# Antibody Fv variants against a sulfate transporter STAS domain

The target was the STAS domain of high affinity sulfate transporter 1 from Stylosanthes hamata.

Target sequence (residues cited without a prefix): QYPKAAQIPGMLIIRVDSAIYFSNSNYIKERILRWLIDEGAQRTESELPEIQHLITEMSPVPDIDTSGIHAFEELYKTLQKREVQLILANPGPVVIEKLHASKLTELIGEDKIFLTVADAVATY

Starting Fv (heavy chain H: and light chain L:, each numbered sequentially): VH: QITLKESGPTLVKPTQTLTLTCTFSGFSLSSTDIRLSWIRQPPGKALEWLALINLGGKNINNPSLKSRLTVTKDTSKNQVVLTMTNMDPVDTATYYCARVGRVALIMYWGQGTLVTVSS VL: DIQMTQSPSSLSTSVGDRVTITCRASQGIFLFLAWYQQKPGKAPKLLIYEATSLRSGVASRFSGSGSGTDFTFTISSLQPEDVATYFCQQLDDYPWTFGQGTKLEIK

Co-folded model of the target and the binder:
């Protein structure tokens, strides 16, 4: 089962559907990047707007550990080089607490974390 | 369809400044989606990346050449300009401009222009 | 700078043969590697992006594999029109760097 992509100009929405622990964190990061890049290539070759925002919908993510946090830090850094904003939507209370404790929310920006995908889409 | 074409002198004397222009169509440089890169290839040798214009017009130059390179854009003419100072015979190469995809980094190359540096 | 070491530097083989070319990066670059074909007097043509993804319109006999530091480019059955120089490029970090190329010829 793979993340569902939405067809909004300048945006790619990916749903993460498992806890993010050391055993799968690199796989999840790599899968997100492959999806982003393949979609980016297709939009570029179709002369559609380039992806400027990657929205990760996190409601199915019940928990995240330090390896998962590191994987998202690496994802953020890769996206920064590509001038793509990383946006988090619907993180559950356990996940949001761990994001704050780890300083990942400072790195990404508090204004890039949304209660819903709809709010994120409306903002950008 | 996006097209790119390099133009400029084919012969430059040592110590002179090279100015090359990349002209493109099929998109607008005023769009913040567009990234352009300069690459060169000396005859029979490996390609060398020179510079990238990133979103917002900020340049990233190859550190080995950064004091010699200036890349500017002219959105009214859909042009990007490479200026390279103090040319030397070792700078003889085919110079390419390329559009670079933002996310996938797919490069769409111009046809290239040979620049010879000699007395 | 990330150094890309490509091998072999040249290769001569027969139509129908399988061709394998490798690139090694001096540090991990994940999948941020492209493979190009270049014919004399022409600009490079992108065949494979992100190490493994075949660009639209490129023949299916071309493929790429690998991740991290070791990457492989394969032509499953060499055709006469595949005579060219092939090279890799890393796009993980600036300056973006290229392998020195592999000149492919038919015996």
């Amino acid at each position: 089962q793979y993340p569902k992509a939405a067809q909004i100009p300048g945006m790619l929405i990916i749903r993460v559907d498992s806890a993010i622990y050391f055993s799968n964190s690199n796989y999840i990061k790599e899968r997100i990047l492959r999806w982003l890049i393949d979609e980016g290539a297709q939009r570029t070759e179709s002369e559609l707007p380039e992806i400027q925002h990657l929205i990760t919908e996190m409601s199915p993510v019940p928990d995240i550990d330090t390896s998962g946090i590191h994987a998202f830090e690496e994802l953020y850094k890769t996206l920064q080089k590509r001038e793509v904003q990383l946006i988090l939507a619907n993180p559950g209370p356990v996940v949001i607490e761990k994001l704050h404790a780890s300083k990942l929310t400072e790195l990404i920006g508090e204004d890039k974390i949304f209660l819903t995908v709809a709010d994120a889409v409306a903002t950008y | 369809q996006i097209t790119l074409k390099e133009s400029g002198p084919t012969l430059v004397k040592p110590t002179q400044t090279l100015t090359l222009t990349c002209t493109f169509s099929g998109f607008s440089l005023s769009s913040t989606d567009i990234r352009l890169s300069w690459i060169r290839q000396p005859p029979g040798k490996a390609l060398e990346w020179l510079a990238l214009i990133n979103l917002g017009g900020k340049n990233i130059n190859n550190p080995s050449l950064k004091s010699r390179l200036t890349v500017t854009k002219d959105t009214s003419k859909n042009q990007v300009v490479l200026t390279m100072t103090n040319m030397d015979p070792v700078d003889t190469a085919t110079y390419y401009c390329a559009r670079v995809g933002r996310v996938a980094l797919i490069m769409y190359w111009g046809q290239g222009t040979l620049v010879t540096v000699s007395s | 700078d990330i150094q890309m070491t490509q091998s072999p530097s040249s290769l001569s083989t027969s139509v129908g043969d399988r061709v394998t070319i490798t690139c090694r990066a001096s540090q991990g670059i994940f999948l941020f590697l492209a493979w190009y074909q270049q014919k004399p007097g022409k600009a490079p043509k992108l065949l494979i992006y992100e190490a493994t993804s075949l660009r639209s319109g490129v023949a299916s006999r071309f493929s790429g594999s690998g991740s991290g530091t070791d990457f492989t480019f394969t032509i499953s059955s060499l055709q006469p029109e595949d005579v060219a120089t092939y090279f890799c490029q890393q796009l993980d970090d600036y300056p973006w760097t290229f392998g020195q190329g592999t000149k492919l010829e038919i015996k």

All structures and binding outcomes described here were computed predictions, and none was measured.

## Variant 1: N to H at position H:54, G to Y at H:101, L to Y at H:105

These substitutions in CDR-H2 and CDR-H3 ranked about level with the starting design, which remained the reference. H:H54 hydrogen-bonded to E83, where asparagine had only packed. H:Y101 lay against T44 and E50, which glycine had hardly reached, but H:Y105 lost most of leucine's contact with R82. The pose shifted, and H:V103 left L36 and G40, so gains and losses may have cancelled.

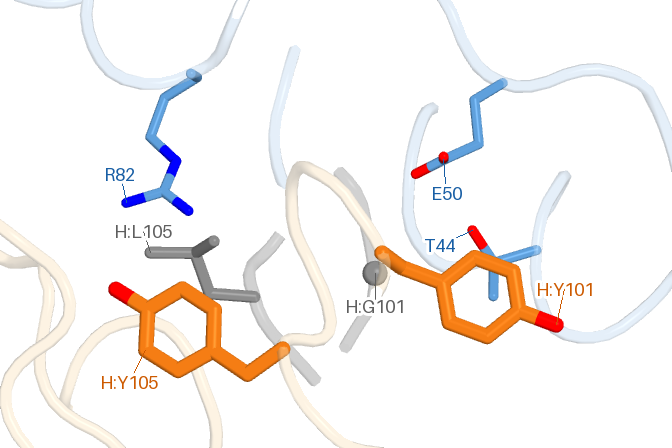
G to Y at H:101 and L to Y at H:105, with old side chains gray, new ones orange, and target residues T44, E50 and R82 blue. The close-ups each come from a single predicted structure, whose polar contacts are dashed; the text follows the consensus of the predictions, so the two can differ.

## Variant 2: A to I at position H:104, L to D at L:91

This variant was predicted to bind better and became the reference. In CDR-L3, L:L91 had only grazed R82, whereas L:D91 formed a salt bridge with it. H:I104 packed against A41 as alanine had, and nearby H:R102 gained a salt bridge with E50. Giving the positive R82 an acidic partner seemed the likeliest benefit, although neither substitution was tested alone.

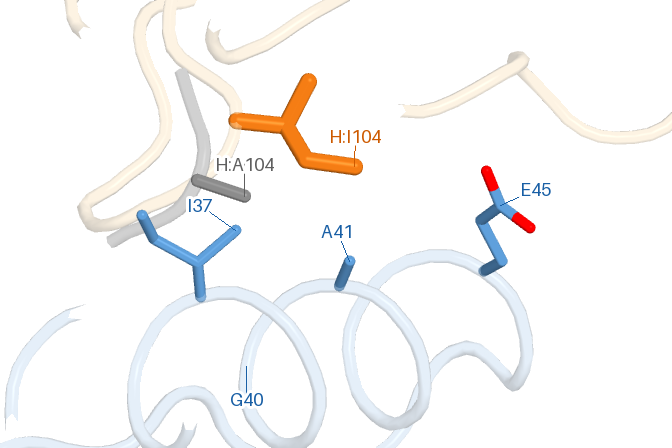
A to I at H:104, beside I37, G40, A41 and E45.

## Variant 3: R to Y at position H:102, I to Y at H:104

With two tyrosines in CDR-H3, the modelled interaction got weaker. H:Y102 reached the hydrophobic L36 and I51 but could not replace arginine's salt bridge with E50. H:Y104 contacted K81 and R82 instead of A41. The pose shifted, and H:R35 traded its contacts along K81 to E83 for salt bridges with E50 and E83. The rings may have been too bulky for the earlier arrangement.

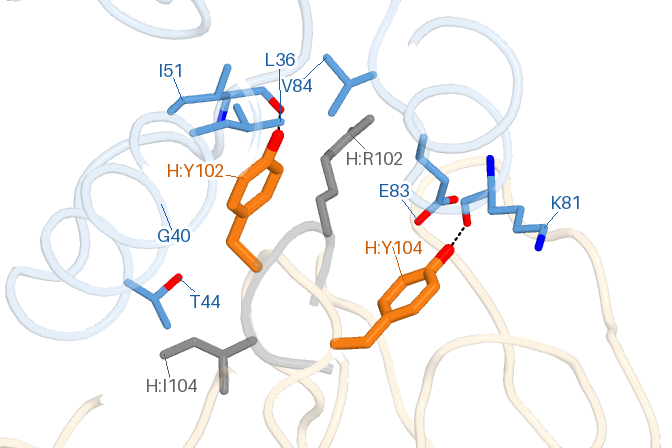
R to Y at H:102 and I to Y at H:104, among L36, G40, T44, I51, K81, E83 and V84.

## Variant 4: I to N at position H:104, L to Q at L:31

These polar replacements left the ranking essentially unchanged and were not kept. H:N104 gave up the packing against A41 and only brushed K81 and R82. In CDR-L1, L:Q31 hydrogen-bonded to R34, where leucine had packed. Isoleucine at H:104 thus looked dispensable, unless that bond or new heavy-chain contacts with E47 compensated.

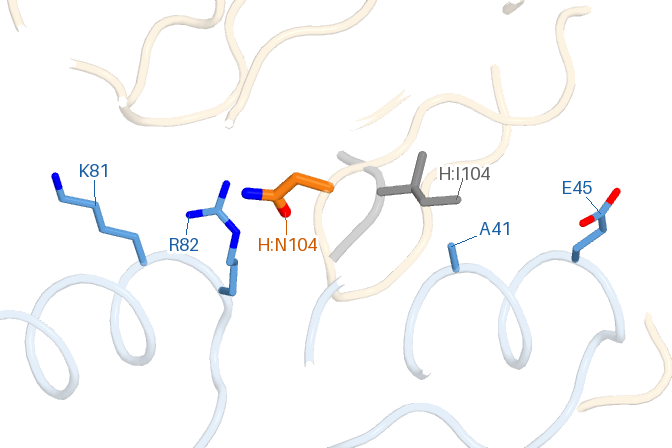
I to N at H:104, with A41, E45, K81 and R82.

## Variant 5: S to A at position H:31, G to A at H:101

Predicted binding stayed about the same, and the reference stood. Position H:31, in CDR-H1, had no lasting target contact with either residue. H:A101 skimmed T44 and E50, much as glycine had skimmed E50, so the added methyl group apparently buried little surface.

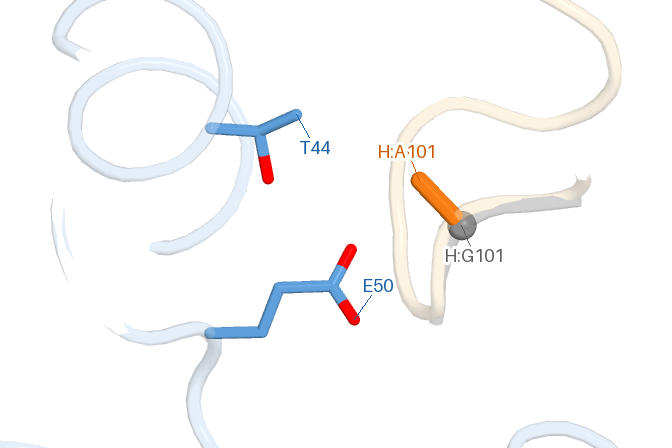
G to A at H:101, near T44 and E50.

## Variant 6: R to H at position H:102, V to A at H:103, I to A at H:104

Shrinking these CDR-H3 side chains gave a design that ranked alongside the reference without replacing it. H:H102 lost the salt bridge with E50 but kept the backbone hydrogen bond to it. H:A103 let go of L36 and G40 while retaining I37 and its backbone bond to R82, and H:A104 lost A41. This tolerance suggested that the loop relied substantially on its main chain.

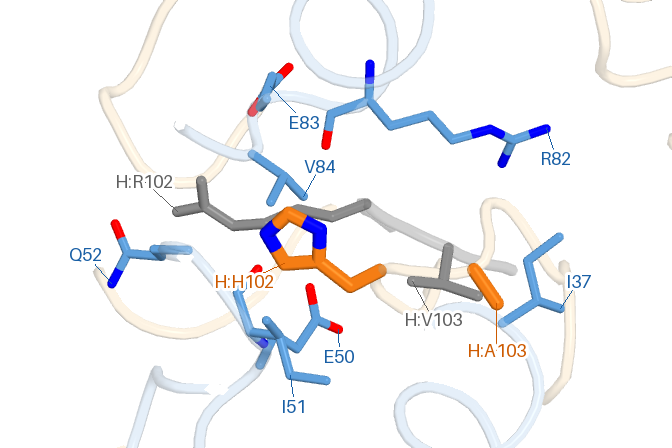
R to H at H:102 and V to A at H:103, with I37, E50, I51, Q52, R82, E83 and V84.

## Variant 7: N to T at position H:54, L to G at H:105

The modelled interaction was about as strong as before, and neither substitution was retained. H:T54 rested against E83 just as asparagine had. Glycine removed the packing of H:L105 against R82, a loss that was perhaps minor or offset by a new salt bridge between H:R35 and E83.

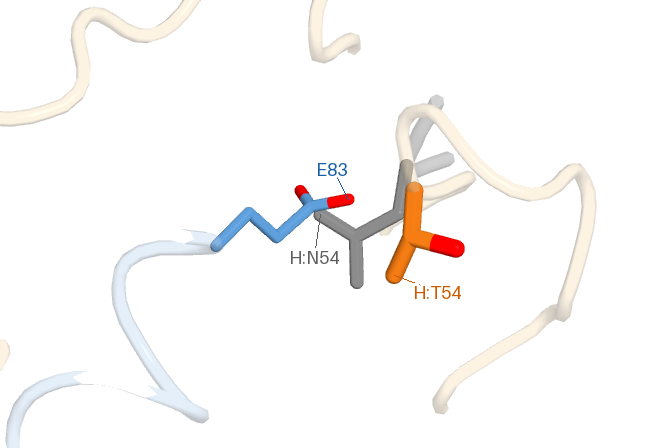
N to T at H:54, next to E83.

## Variant 8: L to V at position H:36, L to G at H:105

This pairing ranked worse than the reference. Neither leucine nor valine at H:36, in CDR-H1, held any contact with the target, and H:G105 again lost R82. Here H:R35 also lost its bond to the K81 backbone and its packing against R82 and E83. Since variant 7 had tolerated the glycine, the combination may have unsettled this arginine, which adjoined H:36.

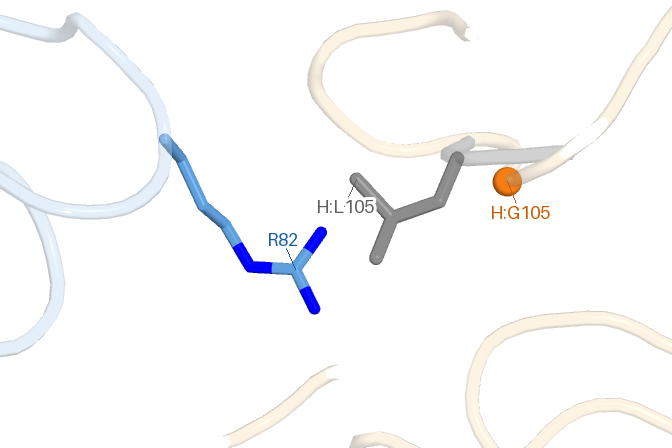
L to G at H:105, next to R82.

## Variant 9: F to Y at position H:27, R to D at H:35, R to H at H:99

This design was expected to be a much weaker binder. H:R35 had bonded to the K81 backbone and lain against R82 and E83, whereas aspartate put a negative charge beside the negative E83. In CDR-H3, H:H99 lost arginine's salt bridge with E50. Position H:27 stayed off the target. Removing positive charge opposite two glutamates, and adding repulsion, probably explained the drop.

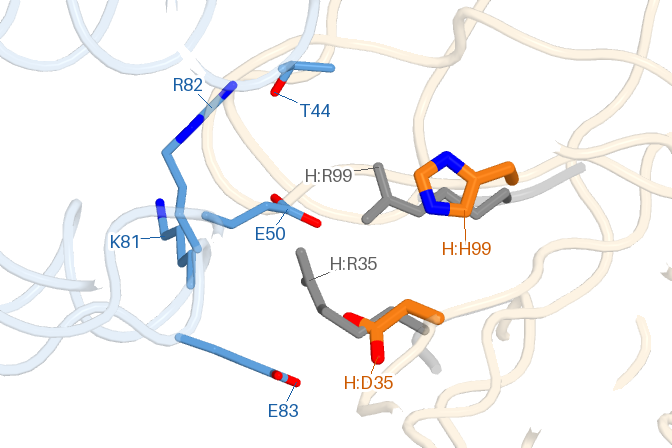
R to D at H:35 and R to H at H:99, with T44, E50, K81, R82 and E83.

## Variant 10: N to G at position H:54, L to F at L:31

The modelled interaction got stronger, and both substitutions were carried forward. Leucine at L:31 had touched only R34, while phenylalanine spread across L33, R34 and I37, a helical surface whose aliphatic parts plausibly suited a broad ring. H:G54 largely withdrew from E83, and H:R35 gained a salt bridge with that glutamate. Either substitution could have contributed.

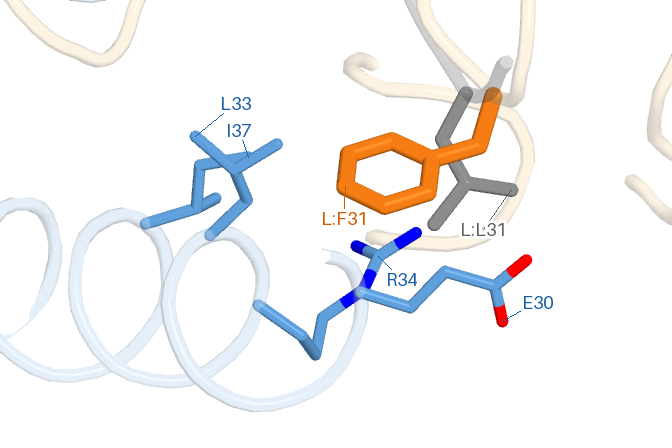
L to F at L:31, with E30, L33, R34 and I37.

## Variant 11: T to S at position H:32, L to V at H:36, F to L at L:30

This variant ranked slightly better and took over as the reference. Neither heavy-chain position engaged the target before or after. L:L30 kept phenylalanine's contact with E30 but shed K29 and L33. Elsewhere, H:M107 met T44 and L:F32 regained R82. The contacts did not clearly explain the small gain, though it showed that valine at H:36 was acceptable in this setting.

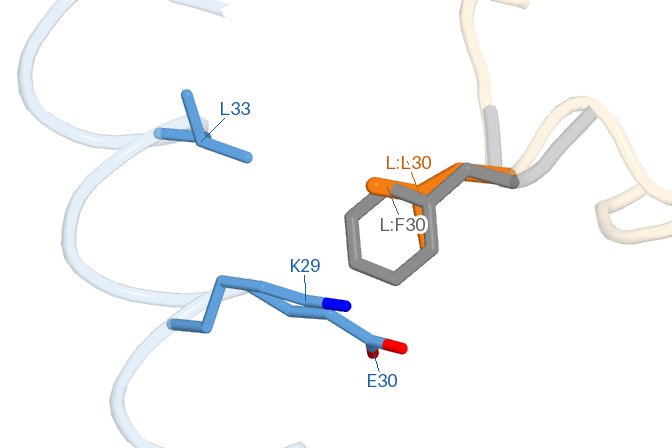
F to L at L:30, with K29, E30 and L33.

## Variant 12: D to F at position L:91, D to S at L:93

Without these CDR-L3 aspartates, the Fv was predicted to bind far worse. L:D91 had formed a salt bridge with R82, and L:D93 another with K81. Phenylalanine found no stable contact, and serine scarcely reached K81. The bridge from L:E50 to R82 also disappeared. This basic patch appeared to need acidic partners, though the two substitutions' shares could not be separated.

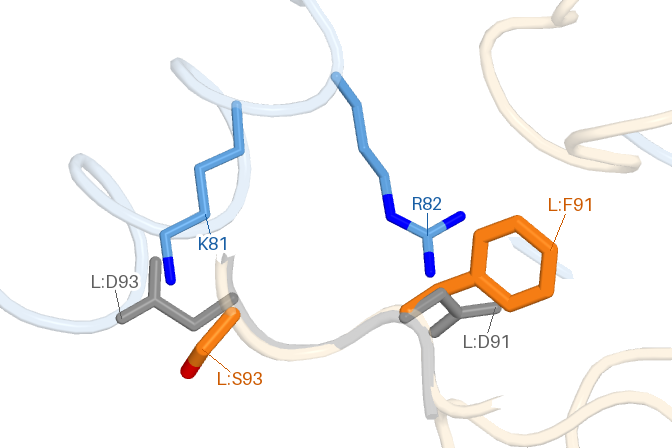
D to F at L:91 and D to S at L:93, with K81 and R82.

## Variant 13: R to W at position H:102, S to W at L:53

The double tryptophan variant ranked far worse. H:W102 packed among L36, I37, I51, L79 and V84, but lost arginine's salt bridge with E50 and its backbone hydrogen bonds to E50 and R82. In CDR-L2, L:W53 lost serine's hydrogen bond to R34. Added hydrophobic contact apparently could not repay the polar bonds lost at the two sites.

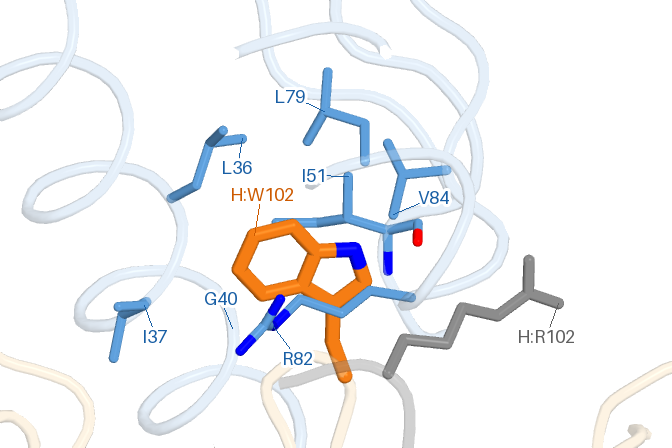
R to W at H:102, among L36, I37, G40, I51, L79, R82 and V84.

## Variant 14: G to H at position H:54, D to W at L:93, Y to Q at L:94

These substitutions made the modelled interaction much weaker. H:H54 gained packing and a hydrogen bond with E83, but H:R35 came away from K81 and R82. L:W93 forfeited the salt bridge with K81, and L:Q94 lost tyrosine's faint contact there. Histidine at H:54 had been tolerated in variant 1, so suspicion fell mainly on CDR-L3.

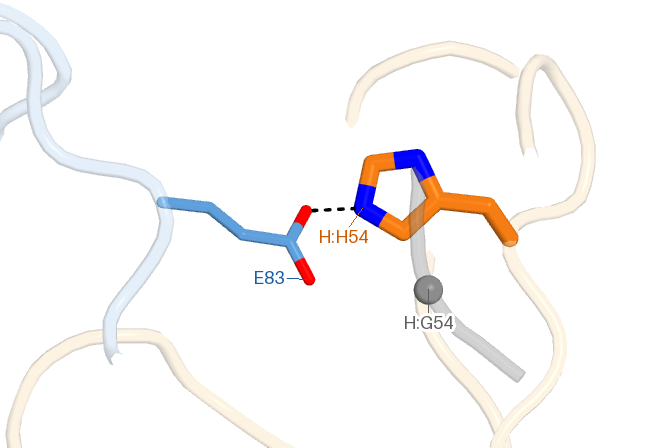
G to H at H:54, next to E83.

## Variant 15: R to K at position H:35, L to H at H:55

This design was expected to be a weaker binder and was set aside. Lysine kept the charge but hardly reached K81, R82 or E83, all of which arginine had engaged. H:H55 still packed against E83, bonding through its side chain instead of its backbone, while H:R102 lost its salt bridge with E50. Arginine's reach and branched hydrogen-bonding group may have mattered beyond charge alone.

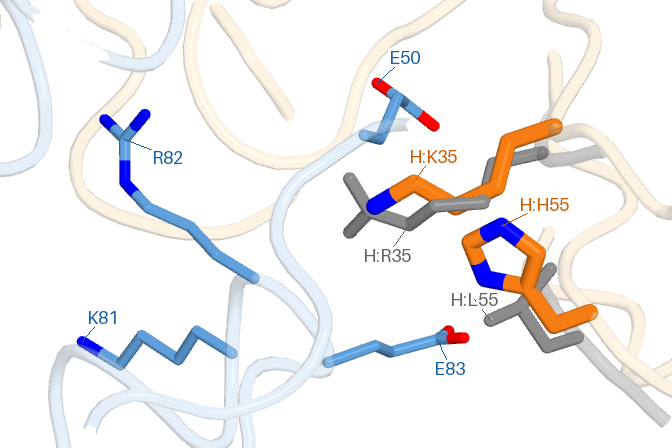
R to K at H:35 and L to H at H:55, with E50, K81, R82 and E83.

## The resulting design

Variant 11 was the best overall, ranking far better than the start, with a confidently predicted interface. It carried H:I104 and L:D91 from variant 2, H:G54 and L:F31 from variant 10, and its own H:S32, H:V36 and L:L30.

Final Fv: VH: QITLKESGPTLVKPTQTLTLTCTFSGFSLSSSDIRVSWIRQPPGKALEWLALIGLGGKNINNPSLKSRLTVTKDTSKNQVVLTMTNMDPVDTATYYCARVGRVILIMYWGQGTLVTVSS VL: DIQMTQSPSSLSTSVGDRVTITCRASQGILFFLAWYQQKPGKAPKLLIYEATSLRSGVASRFSGSGSGTDFTFTISSLQPEDVATYFCQQDDDYPWTFGQGTKLEIK

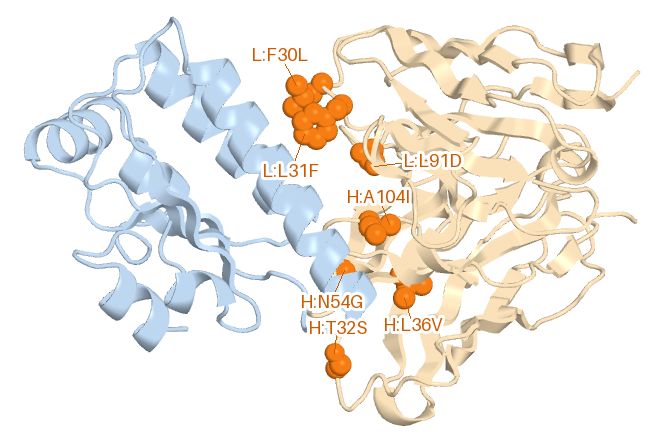
The whole final complex, with the target pale blue, the binder pale orange and side chains that differ from the start as orange spheres.

## What the predictions favored

The predictions favored matching the charges along K81, R82 and E83: aspartates at L:93 and L:91 for the basic pair, and arginine at H:35 for E83. In CDR-H3, H:102 and H:103 supplied backbone bonds to E50 and R82. Arginine suited H:102, although a variant with histidine held level. The best designs also placed an aromatic ring at L:31 over L33, R34 and I37, and kept a small hydrogen-bonding residue at L:53. Positions H:54, H:101 and H:104 appeared more permissive.

The predictions disfavored variants that removed the aspartates at L:91 or L:93, replaced H:R35 even with lysine, or put tyrosine or tryptophan at H:102. Because substitutions always came in groups, each of these preferences remained an inference.